# Side-chain replacements in a minibinder against methylated-DNA--[protein]-cysteine S-methyltransferase

The target was methylated-DNA--[protein]-cysteine S-methyltransferase from Actinomycetota.

Target sequence: MNKVAEFSSPFGNMFIAFNELGITGSALTQTTSLDQFCEKTKNFTGAGCEKISSLPQRLLKALTLWGKKHDDSGLIFDFGSSTSFQQNVWNACLAIPFGSTLSYGELAALVKNPKAARAVGSALGVNPFLILIPCHRVIGSDGNLGGYAGGINLKSFLLEVEEAK

Starting binder sequence: MSESEALIAAFAAAGDYYRDKVLPLDDPEERARRFKEFLEELRAKLIELGVSEHRIDRLLEILQNIVDERSEERDRERAAAQ

Predicted complex (target, then binder):
Amino acid sequence: MNKVAEFSSPFGNMFIAFNELGITGSALTQTTSLDQFCEKTKNFTGAGCEKISSLPQRLLKALTLWGKKHDDSGLIFDFGSSTSFQQNVWNACLAIPFGSTLSYGELAALVKNPKAARAVGSALGVNPFLILIPCHRVIGSDGNLGGYAGGINLKSFLLEVEEAK
Amino acid sequence: MSESEALIAAFAAAGDYYRDKVLPLDDPEERARRFKEFLEELRAKLIELGVSEHRIDRLLEILQNIVDERSEERDRERAAAQ
Repeated sequence: MNKVAEFSSPFGNMFIAFNELGITGSALTQTTSLDQFCEKTKNFTGAGCEKISSLPQRLLKALTLWGKKHDDSGLIFDFGSSTSFQQNVWNACLAIPFGSTLSYGELAALVKNPKAARAVGSALGVNPFLILIPCHRVIGSDGNLGGYAGGINLKSFLLEVEEAK
Repeated sequence: MSESEALIAAFAAAGDYYRDKVLPLDDPEERARRFKEFLEELRAKLIELGVSEHRIDRLLEILQNIVDERSEERDRERAAAQ
């Protein structure tokens, strides 16, 4: 059973799904309804969601540190039954610094599968940890934004603010 | 306040306003009118904070696109439930 609570992030209010192992999903409340978010979380984890009023203190502290300092060291993700390839891609995304980007091909090379750029794109497109795992930082080698699990408009915004001074 | 911080704060404020004050309205034209008024006020504030006009233009376009998609989804969901 996943629990879902809201977190007041710098980007606006977020749904955070979690279980005893870690975070199982995240999204902005302005881009998805609670019902849609819970359905996605159920599809990813195989378990339903229970809305609760407040985050556990340890998770709240980790999310606050992430929001204020771009420091994800306290965030623990439960990747569930996702494939090893998906997990490698998502972990590689976590390593892309704020303000930097990689191409799909570069990320494929980092996960030691240099011919797998399309498969990288597919793994990024199903990222259930929007914003927390920064898949928006992966773009086409020609500068084309490509797809994003949270929609192209959110991707454009995130990239824009990371380039602003 | 940095330009980045101002843009992020504006994005968050617009999202909260839309969810709390606009999305509950049944009339899509009233939703559009109410949010347009908010965006005009947001533009004025961002200019006062010194954010460059091209970044303001980009932000407001992005917000409008996100809100339009969300509004269409709400109306589709309501129609399907009937």

Every structure here was modeled, and every binding outcome is a prediction from those models, not a measurement.

## Round 1: R to H at position 19

Replacing R with H at position 19, in the binder's first helix, left predicted binding about unchanged. R19 had formed a hydrogen bond with target T29, whereas the shorter histidine only grazed it, so that bond apparently contributed little. The starting design remained the baseline, the best design so far.

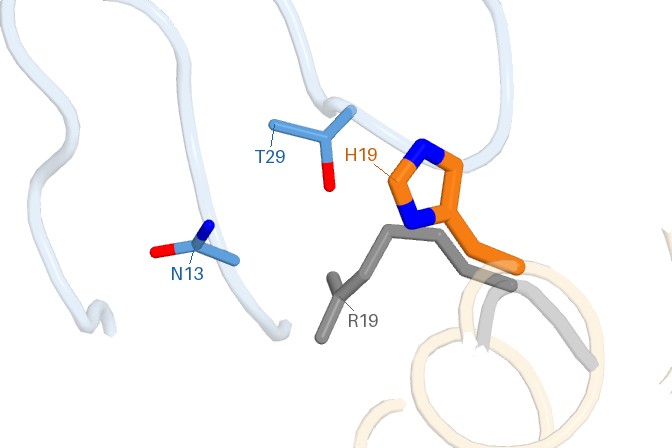
R to H at binder position 19 near target N13 and T29, with the old side chain in gray, the new one in orange and target residues in blue. In every panel, a dashed line is a polar contact in that particular model; the text follows the consensus of the predictions, so the two can differ.

## Round 2: L to I at position 7

L to I at position 7, also in helix 1, was predicted to be harmful and was not kept. The side chain's contact moved from target V161 to F157. Along the same helix, binder F11, A12 and R19 lost contacts with target L154, F11 and T29, respectively. Isoleucine branches close to the backbone, which may have disturbed how the helix sat.

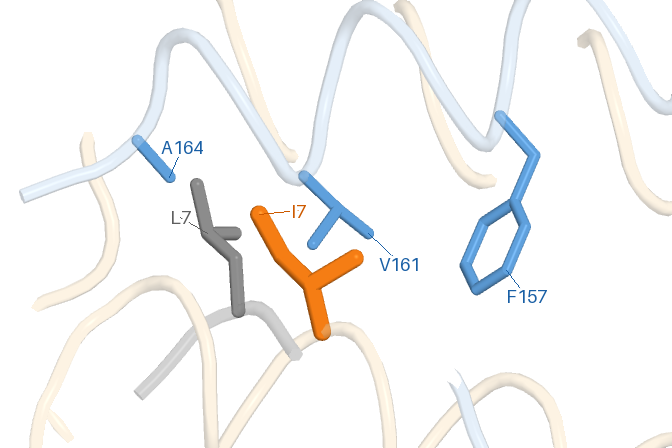
L to I at binder position 7, with target F157, V161 and A164.

## Round 3: R to M at position 70

R to M at position 70, in helix 3, was predicted to be harmless but no gain, so the baseline stood. R70 had rested against target T31, while methionine found no lasting partner. Binder F11 and A12 each lost a contact, but S4 and R55 gained hydrogen bonds to the target's C-terminal backbone, which may have compensated.

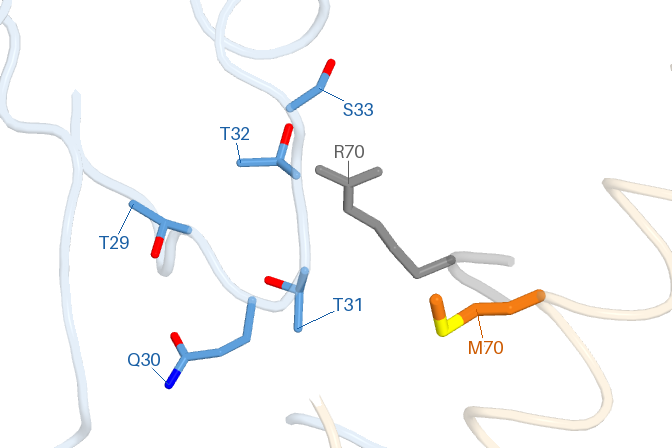
R to M at binder position 70, with target T29 through S33.

## Round 4: L to Q at position 63

With L to Q at position 63, in helix 3, the binder was predicted to bind more tightly. Leucine had made no consistent contact with the target, whereas glutamine hydrogen-bonded to target Q30. An amide can both donate and accept hydrogen bonds, which probably suited this polar neighbor.

Elsewhere, binder R19 traded its hydrogen bond to target T29 for a salt bridge with target E6, binder R70 gained contact with target T32, and binder I66 lost contact with target N153. The Q63 design became the baseline.

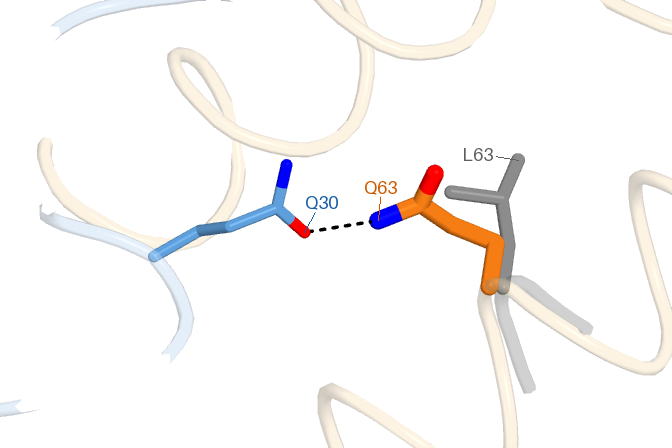
L to Q at binder position 63, with target Q30.

## Round 5: S to E at position 2

Predicted binding was essentially unchanged by S to E at position 2, in the binder's N-terminal loop. Serine had only brushed target K165, and glutamate formed no stable contact despite its complementary charge. The replacement was not carried forward.

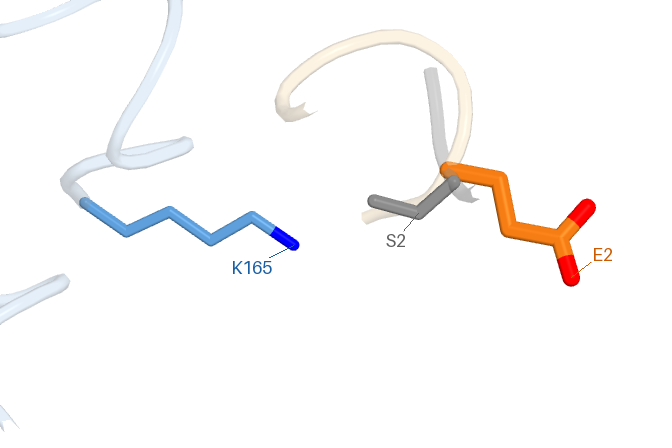
S to E at binder position 2, with target K165.

## Round 6: S to Q at position 4

S to Q at position 4, near the start of helix 1, was expected neither to help nor to hurt. Both side chains hydrogen-bonded to the backbone of target V161. Serine also lay against target A164, and glutamine against V161 itself. Binder I66 regained its contact with target N153, but the baseline kept S4.

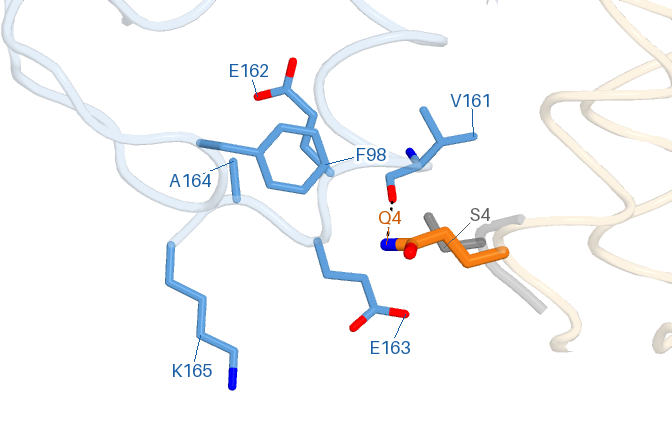
S to Q at binder position 4, with target F98 and V161 through K165.

## Round 7: R to F at position 19

R to F at position 19 was predicted to impair binding severely and was discarded. Phenylalanine still touched target T29 but could not form arginine's salt bridge with target E6. New contacts from binder I66 and E69 to target N153 did not make up the difference.

Histidine had been tolerated here, but it is smaller and polar, and it was tried before the salt bridge appeared. The likely cost was losing that charge pair while placing a hydrophobic ring in polar surroundings.

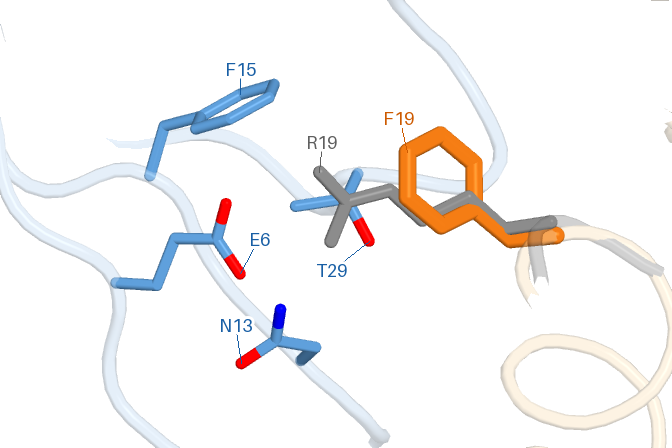
R to F at binder position 19, with target E6, N13, F15 and T29.

## Round 8: R to Q at position 70

Predicted binding was sharply reduced by R to Q at position 70, and the baseline was retained. R70 had stretched along target Q30, T31, T32 and S33, hydrogen-bonding to the backbone of T32. With glutamine, the binder could not be placed reliably on the target, so no new contacts could be read.

Methionine had been tolerated when R70 was less engaged. Arginine may have mattered more in the Q63 design, or a long, greasy side chain may be a better substitute than an amide.

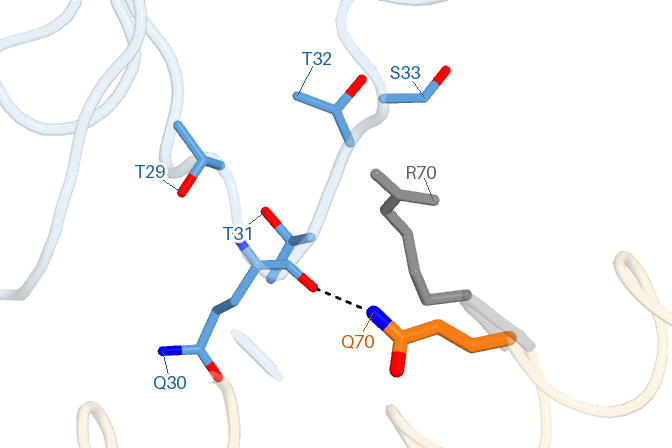
R to Q at binder position 70, with target T29 through S33.

## Round 9: S to K at position 2

S to K at position 2 was expected to hurt and was set aside. Like serine, lysine hardly reached target K165. Binder S4 lost its hydrogen bond to the backbone of target V161, while binder R70 gained one to the backbone of target T29. Repulsion between the lysines would fit the tolerance of glutamate here, but so faint a contact leaves that uncertain.

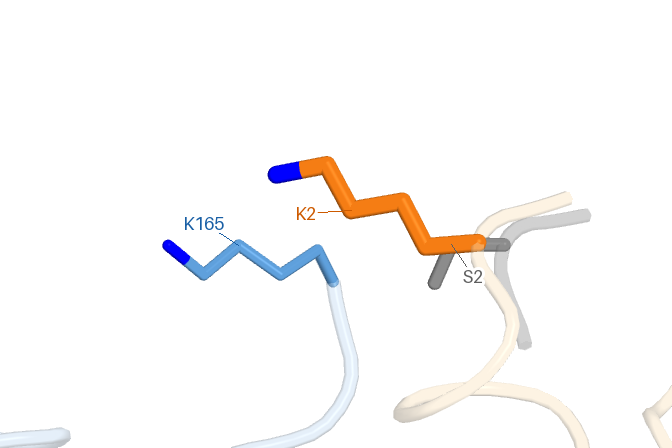
S to K at binder position 2, with target K165.

## Round 10: I to T at position 8

T in place of I at position 8, in helix 1, was predicted to improve binding. Isoleucine had touched target P10, F11 and V161, and threonine kept only the loop residues P10 and F11. In helix 3, binder I66 regained target N153, while R70 gained a hydrogen bond to the backbone of target Q30 and lost contact with target S33.

The smaller side chain may have let the binder settle differently, although the contacts did not clearly explain the gain. T8 joined Q63 in the baseline.

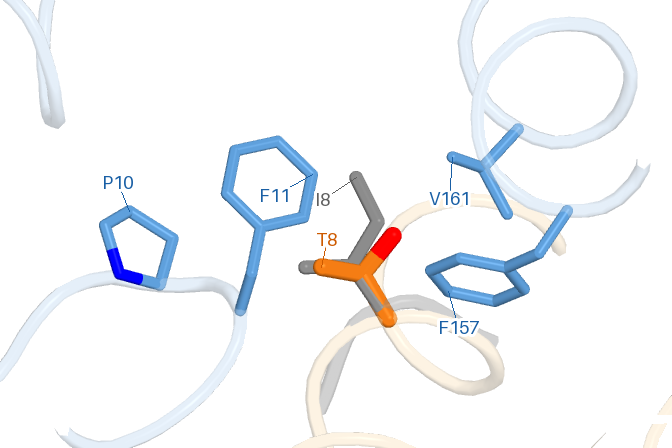
I to T at binder position 8, with target P10, F11, F157 and V161.

## Round 11: I to M at position 66

The design with I to M at position 66, in helix 3, was predicted to bind more weakly and was dropped. Methionine kept isoleucine's contact with target N153 and also reached L154. However, binder F11 lost target Q30, and binder S4 shifted from target V161 and E163 toward A164 and K165. The longer, more flexible side chain may have nudged the binder out of its preferred position.

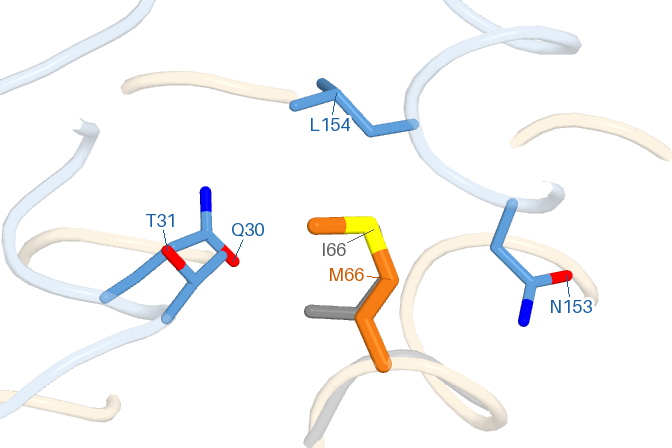
I to M at binder position 66, with target Q30, T31, N153 and L154.

## Round 12: I to N at position 66

I to N at the same position was predicted to be very harmful, and I66 stayed. Isoleucine had sat against target N153, but the asparagine design gave no dependable bound arrangement. Together with the methionine result, this suggested a need for a compact hydrophobic side chain, even beside a polar target residue.

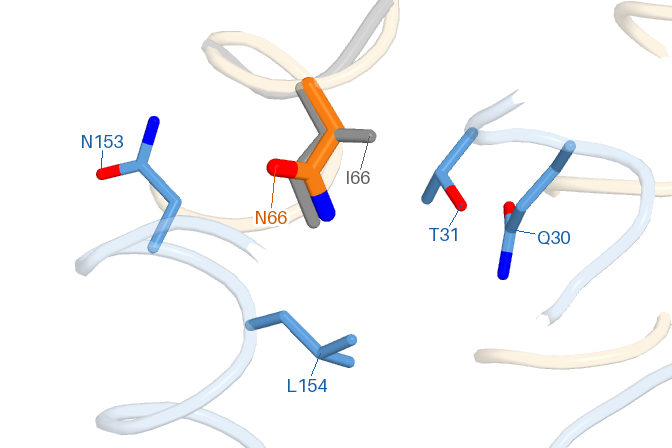
I to N at binder position 66, with target Q30, T31, N153 and L154.

## Round 13: D to H at position 16

D to H at position 16, in helix 1, reduced predicted binding, so the baseline held. Aspartate had hydrogen-bonded to the backbone of target N13. Histidine still bonded to N13, but no longer to its backbone. A small carboxylate is a good acceptor for a backbone NH, and the bulkier ring probably could not reproduce that geometry.

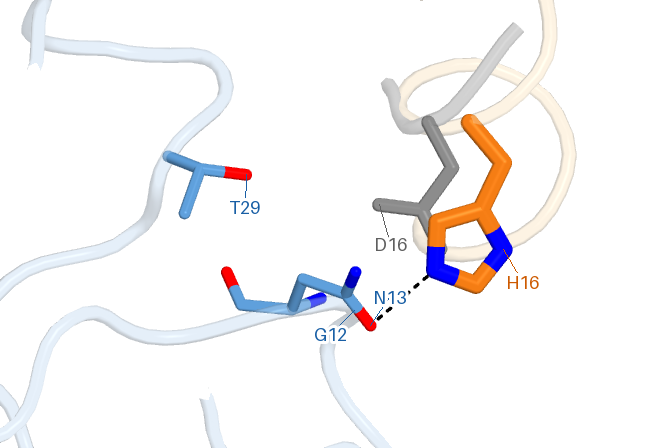
D to H at binder position 16, with target G12, N13 and T29.

## Round 14: I to W at position 62

I to W at position 62, in helix 3, was predicted to be helpful. Tryptophan preserved isoleucine's contacts with target N153, S156 and F157 and extended to E160. Its broad ring plausibly covered more of this target helix. Binder I66 also gained target L154, and binder R70 recovered target S33 while losing its hydrogen bond to the Q30 backbone. W62 entered the baseline alongside T8 and Q63.

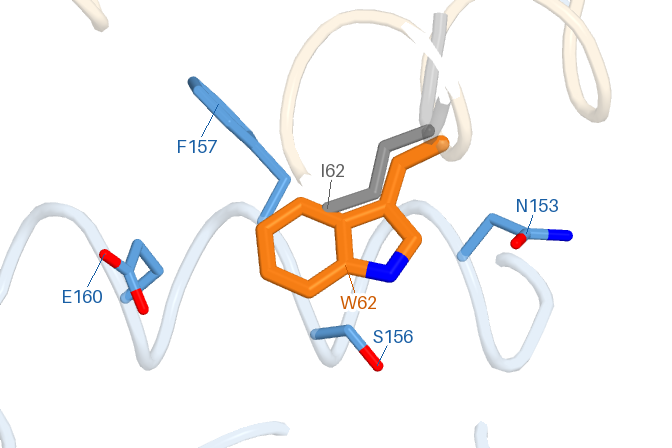
I to W at binder position 62, with target N153, S156, F157 and E160.

## Round 15: F to Y at position 11

F to Y at binder position 11, in helix 1, was predicted to impair binding and was not adopted. Phenylalanine had nestled among target L28, Q30, L154 and F157. Tyrosine lost L28, and binder D16 lost target G12, although binder R70 regained its bond to the target Q30 backbone. The added hydroxyl found no hydrogen-bond partner on the target and probably fitted poorly in this largely hydrophobic site.

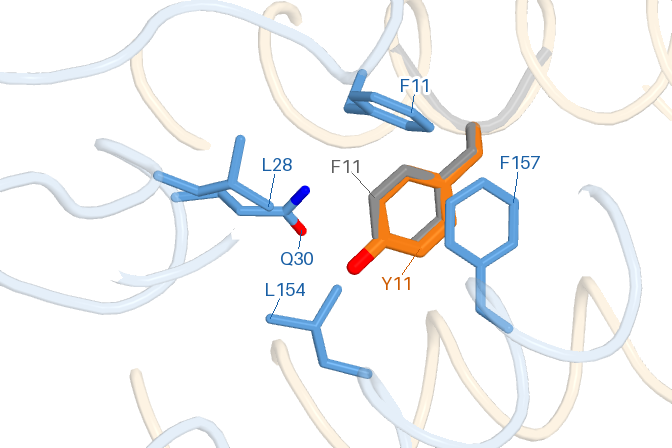
F to Y at binder position 11, with target F11, L28, Q30, L154 and F157.

## Round 16: S to P at position 4

S to P at position 4 made no real difference to predicted binding, and serine was retained. In this baseline, S4 touched target V161 and hydrogen-bonded to E163. Proline lay against both without that bond, while binder R55 gained a salt bridge with target E163. Proline is often tolerated in a helix's first turn, which may explain why it cost nothing here.

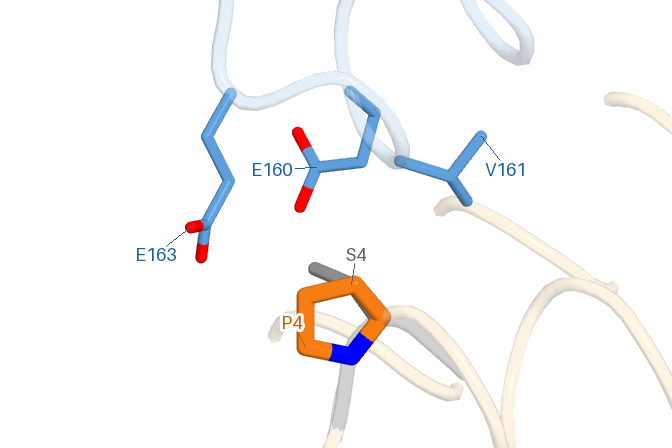
S to P at binder position 4, with target E160, V161 and E163.

## Round 17: L to V at position 7

Predicted binding fell with L to V at position 7, leaving the baseline in place. Leucine had only skimmed target F157 and V161. Valine made firmer contact with V161, but binder D16 lost target G12. Like isoleucine, valine is beta-branched and less favorable in helices than leucine, so both replacements may have unsettled helix 1.

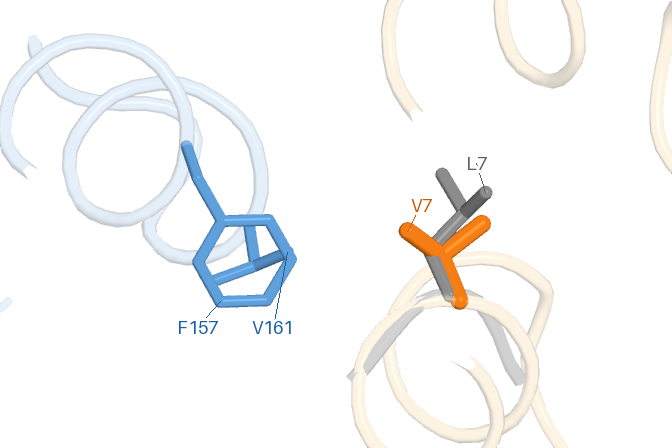
L to V at binder position 7, with target F157 and V161.

## Round 18: A to Y at position 12

A to Y at position 12, in helix 1, was expected to hurt badly and was rejected. Alanine had rested on target F11. Tyrosine kept that contact, reached target G12 and hydrogen-bonded to the target F11 backbone, and binder R19 and R70 also gained hydrogen bonds. Yet binder T8 lost target P10 and F11, and binder F11 lost target L28. The large ring probably wedged the helix away from the target loop.

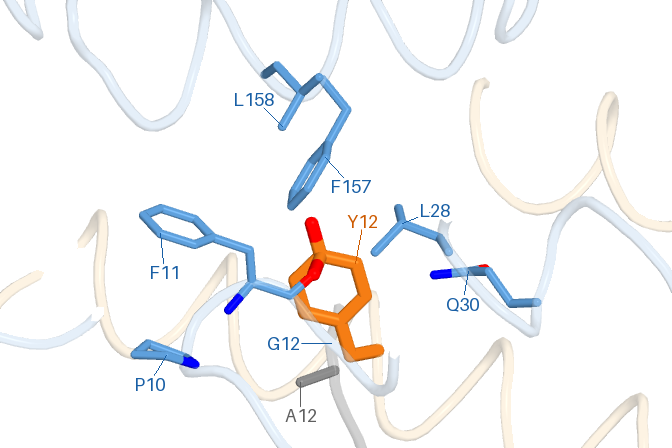
A to Y at binder position 12, with target P10, F11, G12, L28, Q30, F157 and L158.

## The final design

The best design overall carried L to Q at position 63, I to T at position 8 and I to W at position 62. It was predicted to bind far more tightly than the starting design, with a confidently modeled interface.

Final binder sequence: MSESEALTAAFAAAGDYYRDKVLPLDDPEERARRFKEFLEELRAKLIELGVSEHRIDRLLEWQQNIVDERSEERDRERAAAQ

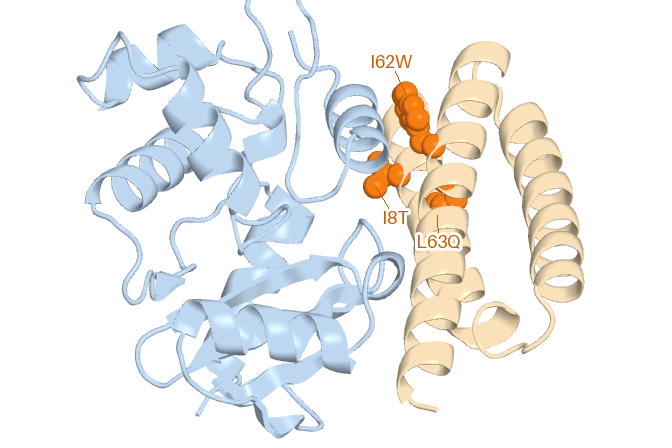
The whole final complex, with the target in pale blue, the binder in pale orange and the side chains that differ from the start as orange spheres.

## What this target wants from a binder

The predictions favored a hydrophobic center, with binder F11 against target L28, L154 and F157, a compact I66 beside target N153 and L154, and a broad W62 along the target helix from N153 to E160. Facing the target loop at P10 and F11, they favored small side chains, T8 and A12.

Around that center, they favored specific polar partners: binder Q63 for target Q30, D16 for the target N13 backbone, R19 for target E6, and the long R70 along target Q30 to S33. Binder R55 and R58 paired with target E160, L59 touched F157, N65 bonded to N153, and E77 bonded to S33 and Q36, but none of these binder positions was varied. Position 4 tolerated both glutamine and proline.

The predictions disfavored beta-branching at binder position 7, tyrosine at 11 or 12, histidine at 16, phenylalanine at 19, methionine or asparagine at 66, glutamine at 70 and lysine at 2. Extra contacts at a replaced residue were no guarantee of tighter predicted binding, particularly when contacts elsewhere were lost.